Reading a nanobody interface with an Hpt protein

The starting design is a 115-residue nanobody whose three binding loops, CDR1, CDR2 and CDR3, rest against the helices of an Hpt protein from Rhodobacterales. All structures and binding effects here are model predictions, so experiments might show something different.

Target sequence: MIDWSRVEELRDEIGAEDFDEVDELFLSEVEDRIDLALTKAESESFEEDLHFLKGSALNLGFDQFAQLCGAGEQQAANGLLFERMDEIFSAYKNSKKMFLEHLSPDAGA

Starting nanobody: QLQLVESGGGLVQAGGSMRLSCAASRNIASYTVGWHRQAPGKQRELVAKIVLSSTEYADSVKGRFTISRDNTKNTVYLQMNSLKVEDTAVYYCAAYSYLTGEEYWGQGTQVTVSS

Predicted complex (target, then binder):
């Protein structure tokens, strides 16, 4: 579900002291894009939104979420993705929960 | 999609002070923002960068330059004190997102330090 090696690489690049707060901002940006996509009319394409979400997910190490966004991106060219947004959102929520639980030991440090 | 506009550059005498501003067209709170400079005939070099409130400086400017941000104005500042002729360069603002991999640059502002 999550590429923890990528998570550690990102933590090293950003700096351990700021990582938790920067991640909260990153997750907010992802959630803003999800919310934007969910407000689109059925006639609008989700391809660019899913492309953005796929790239962001890969950079965060959210591999399962990225895979679903990639599959959805391919289907968006055919106008077939709208009903699967709930599945994509659920995968994000599960990945976010797992990711934040991994980081929560900050209170014990 | 993100525009960065530098301002505050100009001519200043050695030992003087100057403050550069980098105004962003939208929220950049999640971005790593840096000031870079390029002197004539030199490669562009990082001068200072800021992530949230954490800062990093090139050795050549430590103690003289201070980077700061005002997220309510989407603006990052570079306060430059005790300026030297060697600080003469075009100063560029850059923003990088580790989330999206996007990198944005301003057009630059000239800083000229005269003796």
């Amino acid at each position: 579900m999550i590429d923890w090696s990528r998570v550690e690489e990102l933590r090293d690049e950003i700096g351990a002291e700021d990582f938790d707060e920067v991640d909260e901002l990153f997750l907010s940006e992802v959630e803003d894009r999800i919310d934007l996509a969910l407000t689109k009319a059925e006639s609008e394409s989700f391809e660019e939104d899913l492309h953005f979400l796929k790239g962001s997910a890969l950079n965060l190490g959210f591999d399962q979420f990225a895979q679903l966004c990639g599959a959805g991106e391919q289907q968006a060219a055919n106008g077939l993705l709208f009903e699967r947004m709930d599945e994509i959102f659920s995968a994000y929520k599960n990945s976010k929960k797992m990711f934040l639980e991994h980081l929560s030991p900050d209170a014990g440090a | 999609q993100l525009q960065l506009v530098e301002s505050g550059g100009g001519l200043v005498q050695a030992g003087g002070s100057m403050r550069l501003s980098c105004a962003a067209s939208r929220n950049i709170a999640s971005y790593t923002v840096g000031w870079h400079r390029q002197a004539p005939g030199k490669q562009r070099e990082l001068v200072a960068k800021i992530v949230l409130s954490s800062t990093e400086y090139a050795d050549s400017v430590k103690g003289r330059f201070t980077i700061s941000r005002d997220n309510t104005k989407n603006t990052v500042y570079l306060q430059m004190n005790s300026l030297k002729v060697e600080d003469t360069a075009v100063y560029y603002c850059a923003a990088y997102s580790y989330l999206t991999g996007e990198e944005y640059w301003g057009q630059g502002t000239q800083v000229t330090v005269s003796s």

Numbering runs sequentially along each chain and follows no antibody scheme. In CDR3, Leu99 nestles among the target's Phe26, Glu29, Val30, Ser56 and Leu60, and its backbone hydrogen-bonds to target Asn59. Beside it, Tyr98 lies against target Leu10, Glu13, Ile14 and Phe26, while Thr100 meets target Phe52.

In CDR1, Ser30 touches the target's Leu25 and Phe26 and hydrogen-bonds to its Glu29. In CDR2, Leu52 rests on target Asp18, Glu21 and Val22, and Ser54 hydrogen-bonds to that same Asp18. Each step below mutates the nanobody that is the running best, initially the starting design.

Step 1: What does Ser97Val/Tyr98Val/Leu99Gln do?

Prediction: Computed binding goes down sharply. Ser97 has no lasting target contact, but Tyr98 and Leu99 both lie against target Phe26 and its hydrophobic neighbours. The variant cannot be placed reliably, so its contacts are unknown. Removing an aromatic ring and making the leucine site polar probably undermines that packing.

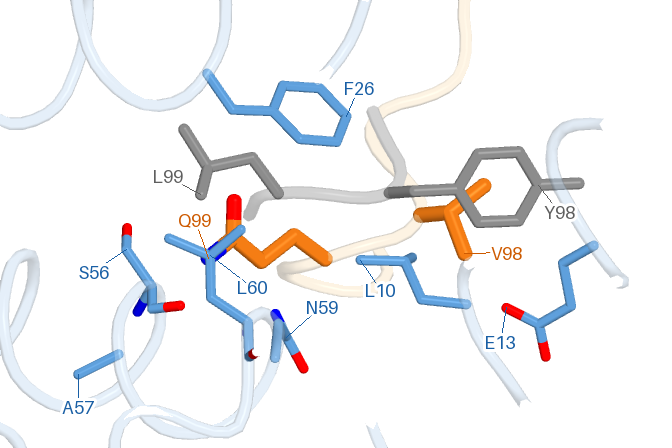
Leu99Gln and Tyr98Val overlaid on the earlier pose, with old side chains in gray, new ones in orange, and target residues including Leu10, Phe26 and Leu60 in blue. In every panel, a dashed line is a polar contact in that particular model; a bond that most other predictions lack is treated as absent in the text.

Step 2: How does Tyr31His/Ser54Thr/Leu99Ile fare?

Prediction: The predicted effect is negative. Beforehand, Tyr31 only grazes target Glu29, Ser54 bonds to target Asp18, and Leu99 sits among hydrophobic residues. No dependable arrangement emerges afterwards. Isoleucine branches closer to the backbone than leucine and may fit less well, though the other mutations could also be responsible.

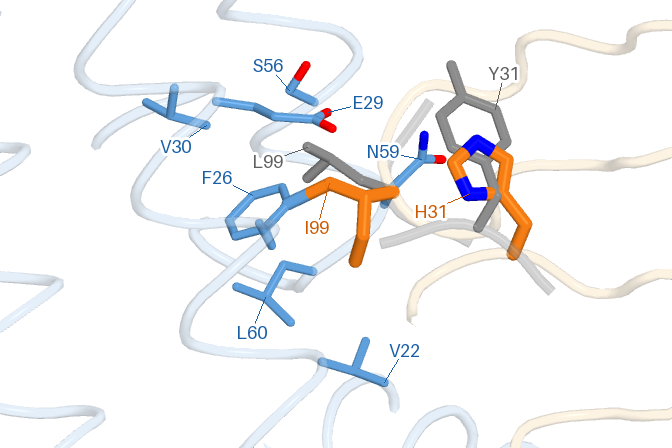
Leu99Ile and Tyr31His with target Phe26, Glu29, Val30 and Leu60.

Step 3: What happens with Tyr98Val/Leu99Val?

Prediction: There is a large drop in computed binding, and the binding geometry becomes uncertain. Valine is hydrophobic but short, and probably cannot reach target Leu10 and Leu60 as the tyrosine and leucine respectively do. Greasiness alone seems insufficient here.

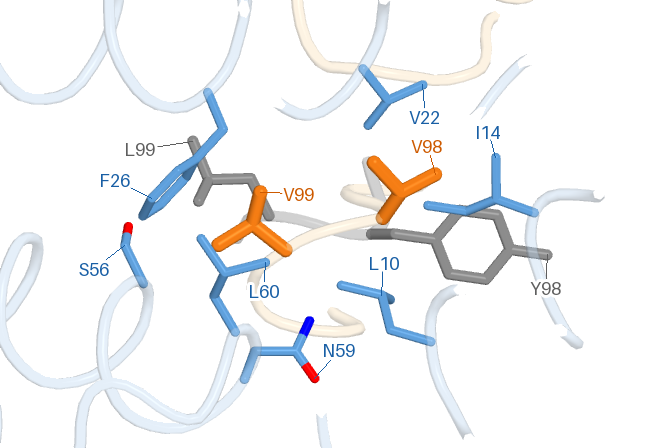
Leu99Val and Tyr98Val with target Leu10, Ile14, Phe26 and Leu60.

Step 4: What about Leu52Gln/Leu99Met?

Prediction: Computed binding goes down. The original leucines cover target Val22 and the area around Phe26, and where their replacements sit is unresolved. Glutamine brings polarity and methionine extra flexibility, either of which might loosen the fit.

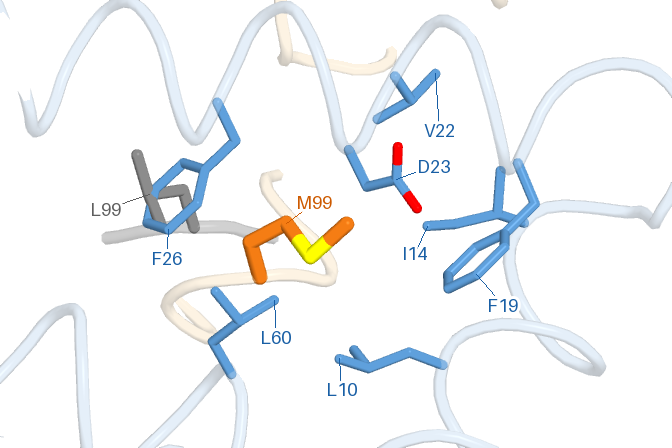
Leu99Met with target Val22, Phe26 and Leu60.

Step 5: Where does Ala29Trp/Leu52Lys/Tyr98Trp lead?

Prediction: The predicted effect is strongly negative. Ala29 only brushes target Leu25, whereas Leu52 and Tyr98 are well seated. The variant has no trustworthy placement. The tryptophans may be too bulky, and lysine, despite the acidic residues nearby, may cover target Val22 poorly.

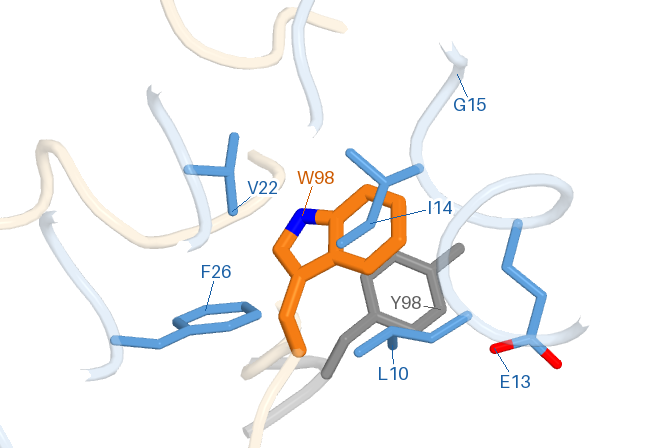
Tyr98Trp overlaid on the earlier pose, with target Leu10, Glu13, Ile14 and Phe26.

Step 6: What does Val51Leu/Thr100Ile do?

Prediction: Computed binding goes up sharply, and this variant becomes the running best. Val51 only skims target Ile14, Asp18 and Val22, while the longer Leu51 settles against Val22. Ile100 touches target Phe52 more lightly than threonine did and grazes Asn59. Added hydrophobic surface may help, but these modest contact changes do not explain so large a gain.

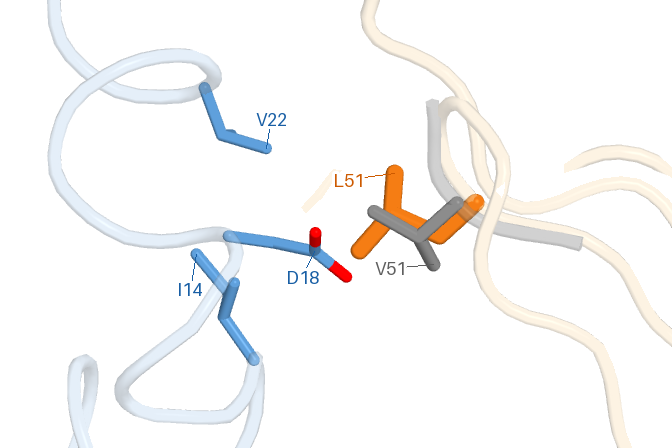
Val51Leu with target Ile14, Asp18 and Val22.

Step 7: How does Ser53Lys/Ile100Thr/Gly101Ser compare?

Prediction: Computed binding is essentially unchanged, so the running best stays. Ser101 hydrogen-bonds to target Asn59, which glycine hardly reached. Thr100 regains firm contact with target Phe52, and Leu51 now meets target Ile14. Neither serine nor lysine at position 53 engages steadily. The added contacts bring no net predicted benefit, for reasons the structure leaves open.

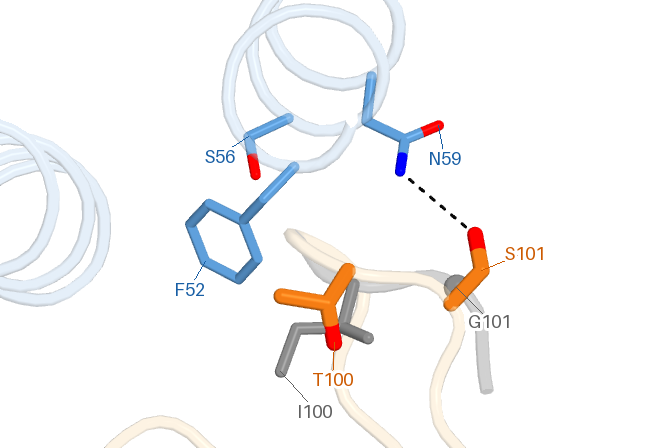
Ile100Thr and Gly101Ser with target Phe52, Ser56 and Asn59.

Step 8: What happens with Leu51Val/Ser53Lys/Gly101Ser?

Prediction: The predicted effect is positive. Back as valine, position 51 leans on target Asp18 instead of Val22. Lys53 gains a faint contact with that aspartate, and Ser101 again bonds to target Asn59. This variant differs from the previous step's only in having Val51 and Ile100, which suggests that pair suits this background better than Leu51 and Thr100. The new running best carries Ser53Lys/Thr100Ile/Gly101Ser relative to the start.

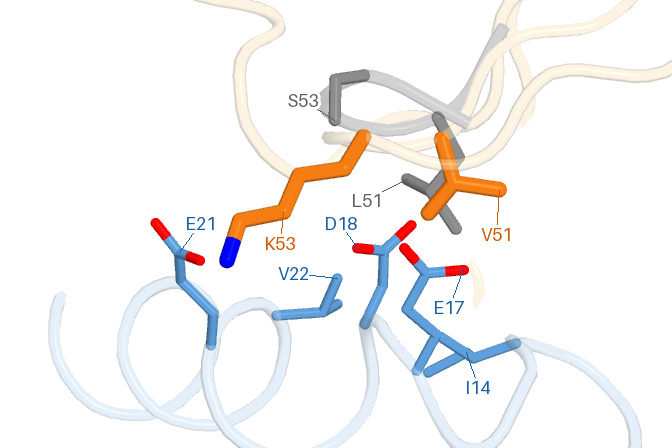
Leu51Val and Ser53Lys with target Glu17, Asp18, Glu21 and Val22.

Step 9: What follows from Ser54His/Tyr98Gln?

Prediction: Computed binding goes down. In the running best, Ser54 hydrogen-bonds to target Glu17 and Asp18, whereas His54 bonds to and rests against Glu17 alone. Gln98 keeps the tyrosine's contacts with target Leu10, Ile14 and Phe26 but loses Glu13. The cost could come from releasing Asp18, giving up the broad aromatic ring, or both.

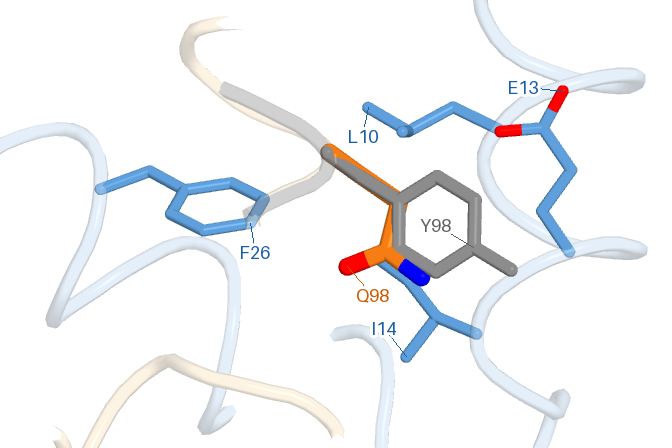
Tyr98Gln with target Leu10, Glu13, Ile14 and Phe26.

Step 10: How does Ala29Ile/Ser54Gly fare?

Prediction: Computed binding goes up, and both mutations join the running best. Ile29 makes solid contact with target Leu25, which alanine scarcely reached. Gly54 gives up serine's side-chain hydrogen bonds but keeps the backbone bond to target Asp18, while Tyr98 loses contact with target Ile14. The new hydrophobic contact may outweigh those losses, or glycine may let CDR2 bend more comfortably.

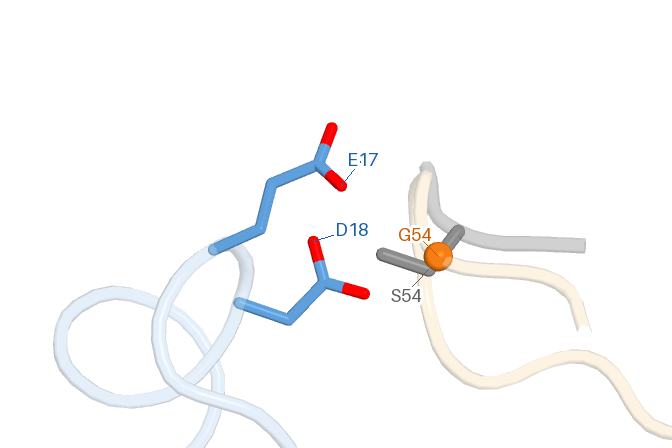
Ser54Gly with target Glu17 and Asp18.

Step 11: What about Lys53Phe/Ile100Thr?

Prediction: This pair has a large negative predicted effect. Lys53 by now lies along target Glu17 with a backbone bond to Asp18, and Ile100 sits against target Phe52. The variant's contacts cannot be assigned. Since threonine at position 100 was tolerated in step 7, losing a positive charge beside acidic residues is a plausible, though unproven, cause.

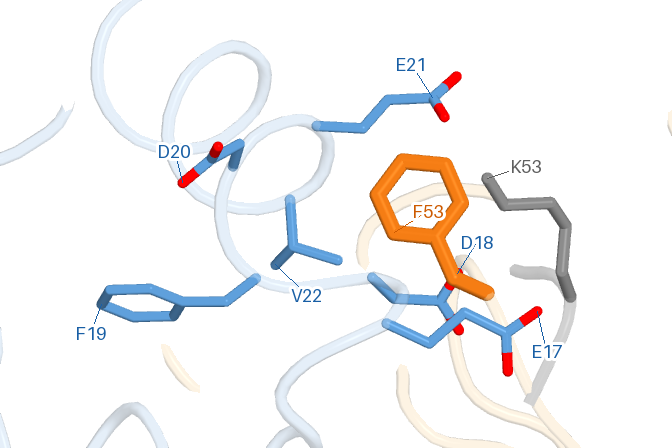
Lys53Phe overlaid on the earlier pose, with target Glu17, Asp18 and Glu21.

Step 12: What does Leu52Ile/Tyr98Phe do?

Prediction: Computed binding goes down steeply, leaving no clear bound arrangement. In the running best, Leu52 spans target Asp18, Glu21, Val22 and Leu25, and Tyr98 covers target Leu10, Glu13 and Phe26. The mutations merely move a branch and remove a hydroxyl, so exact shape or polarity seems to matter at one or both sites.

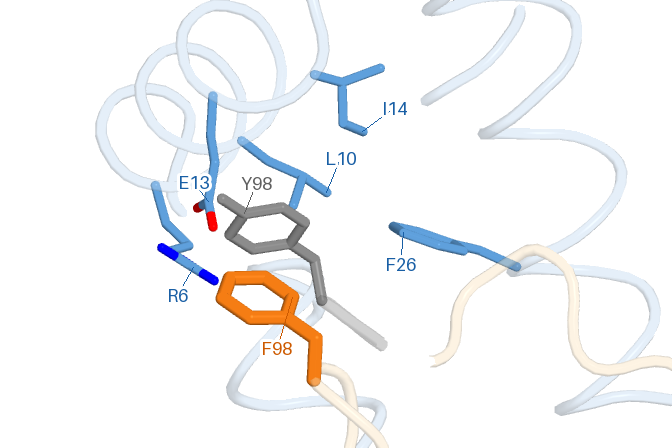
Tyr98Phe with target Arg6, Leu10, Glu13 and Phe26.

Step 13: Where does Val51Tyr/Lys53His lead?

Prediction: The predicted effect is negative and large. Val51 and Lys53 sit at the target's acidic Glu17 and Asp18 patch, and their replacements cannot be located with confidence. Tyrosine may crowd the loop, while histidine, mostly uncharged at neutral pH, would offer less attraction than lysine.

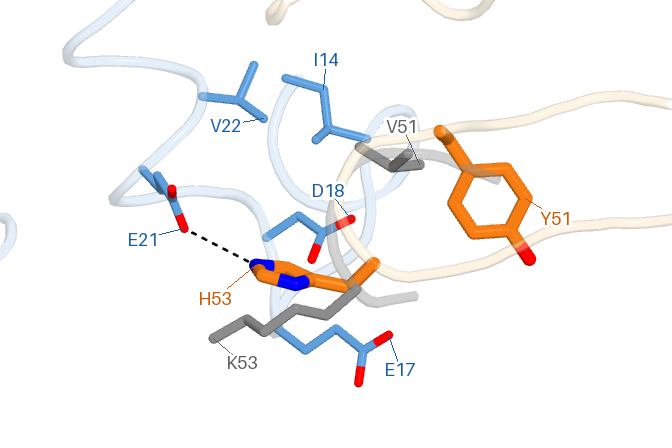
Lys53His and Val51Tyr with target Ile14, Glu17, Asp18 and Val22.

Step 14: How does Ile29Ala/Val51Leu/Ile100Thr compare?

Prediction: Computed binding goes down. Ala29 retains only a glancing contact with target Leu25. Leu51 trades target Asp18 for Ile14 and Val22, Thr100 keeps the contact with target Phe52, and Tyr98 recovers target Ile14. Poorer coverage of Leu25 may be the cost, though the result also agrees with the earlier preference for pairing Val51 with Ile100.

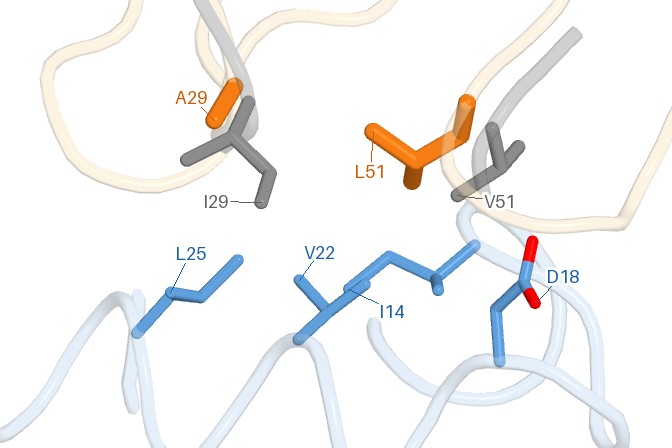
Val51Leu and Ile29Ala with target Ile14, Asp18, Val22 and Leu25.

Step 15: What happens with Leu52Trp/Lys53Arg/Tyr98Met?

Prediction: Computed binding falls a long way, and the new contacts are uncertain. Arginine preserves lysine's charge, which suits target Glu17, so suspicion falls more on the other mutations. Tryptophan may overfill the leucine's place over target Val22, and methionine lacks the flat ring that tyrosine lays against target Leu10 and Phe26.

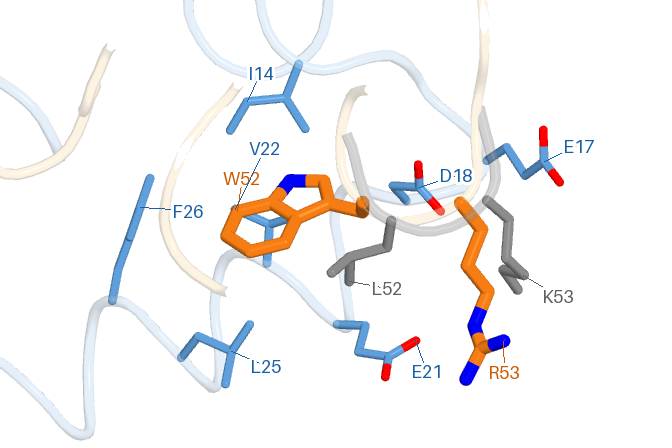
Leu52Trp and Lys53Arg overlaid on the earlier pose, with target Glu17, Asp18, Val22 and Leu25.

Step 16: What follows from Ser30Asp/Leu52Phe/Lys53Ser?

Prediction: A strongly negative effect is predicted, with no reliable placement. Ser30 hydrogen-bonds to target Glu29, which an aspartate would probably repel. Removing the lysine beside target Glu17 may worsen the charge match further, and phenylalanine may fit poorly where Leu52 sat.

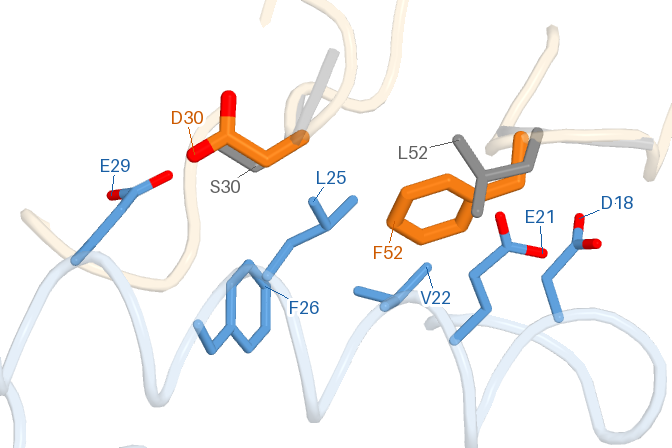
Leu52Phe and Ser30Asp overlaid on the earlier pose, with target Val22, Leu25, Phe26 and Glu29.

Step 17: How does Ser30Asn/Leu52His fare?

Prediction: Computed binding goes down by a wide margin. Asn30 preserves serine's contacts. His52 stays against target Asp18 and Glu21, keeps the backbone bond and adds a hydrogen bond to Glu21, which also forms a salt bridge with the nanobody's Lys53. However, the leucine's contacts with target Val22 and Leu25 disappear, suggesting that the new polar bonds cannot replace that hydrophobic packing.

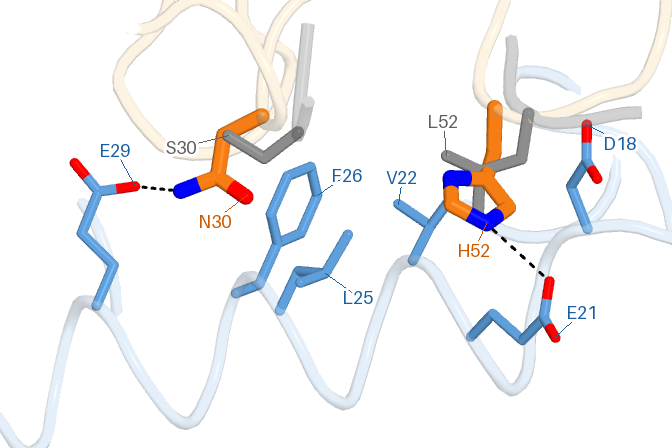
Leu52His and Ser30Asn with target Glu21, Val22, Leu25 and Glu29.

Step 18: What does Gly54Gln/Ser101Asp do?

Prediction: The predicted effect is strongly negative. Gly54 bonds through its backbone to target Asp18, and Ser101 bonds to target Asn59, but the variant's position is too uncertain to tell whether either bond survives. Glutamine may strain the loop, and aspartate adds negative charge facing an already acidic protein.

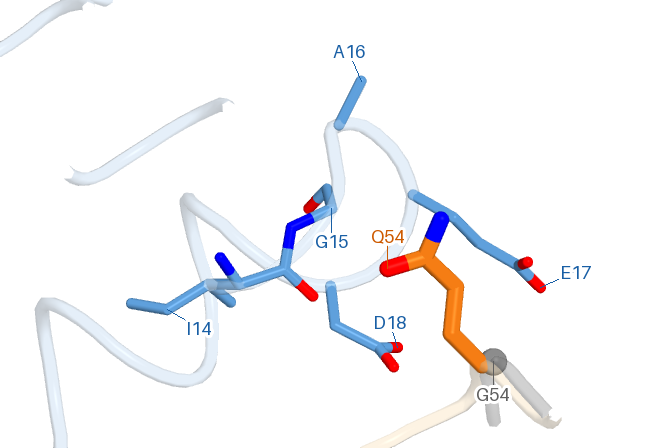
Gly54Gln overlaid on the earlier pose, with target Ile14, Glu17 and Asp18.

The best design overall is the one from step 10, which carries Ala29Ile/Ser53Lys/Ser54Gly/Thr100Ile/Gly101Ser. Its computed binding is far above that of the start, and its interface is modelled with confidence.

Final nanobody: QLQLVESGGGLVQAGGSMRLSCAASRNIISYTVGWHRQAPGKQRELVAKIVLKGTEYADSVKGRFTISRDNTKNTVYLQMNSLKVEDTAVYYCAAYSYLISEEYWGQGTQVTVSS

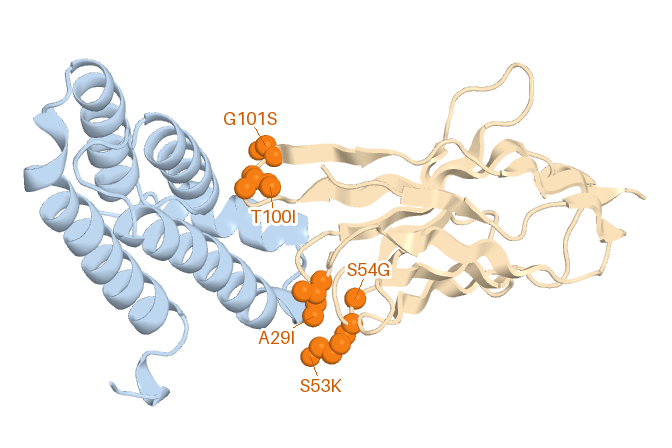
The whole final complex, with the target in pale blue, the nanobody in pale orange and the side chains that differ from the start as orange spheres.

The predictions favor a binder that covers the target's hydrophobic helix surfaces with closely fitted side chains. Leu52 lies over target Val22 and Leu25, Tyr98 over target Leu10 and Phe26, and Leu99 among target Phe26, Val30 and Leu60. These appear to carry the interface. Every variant altering any of them has lower computed binding, even with similar replacements, although none was changed alone.

Around that core, the favored combination has hydrophobic Ile29 and Ile100 against target Leu25 and Phe52, and small polar Ser30 and Ser101 bonding to target Glu29 and Asn59. At the target's Glu17 and Asp18, it has a compact Val51, a positive Lys53 and a flexible Gly54, with the CDR2 backbone supplying the hydrogen bonds. The predictions argue against shrinking, enlarging or reshaping the core side chains, trading their hydrophobic contacts for polar bonds, and removing positive charge or adding negative charge where the nanobody faces this acidic target.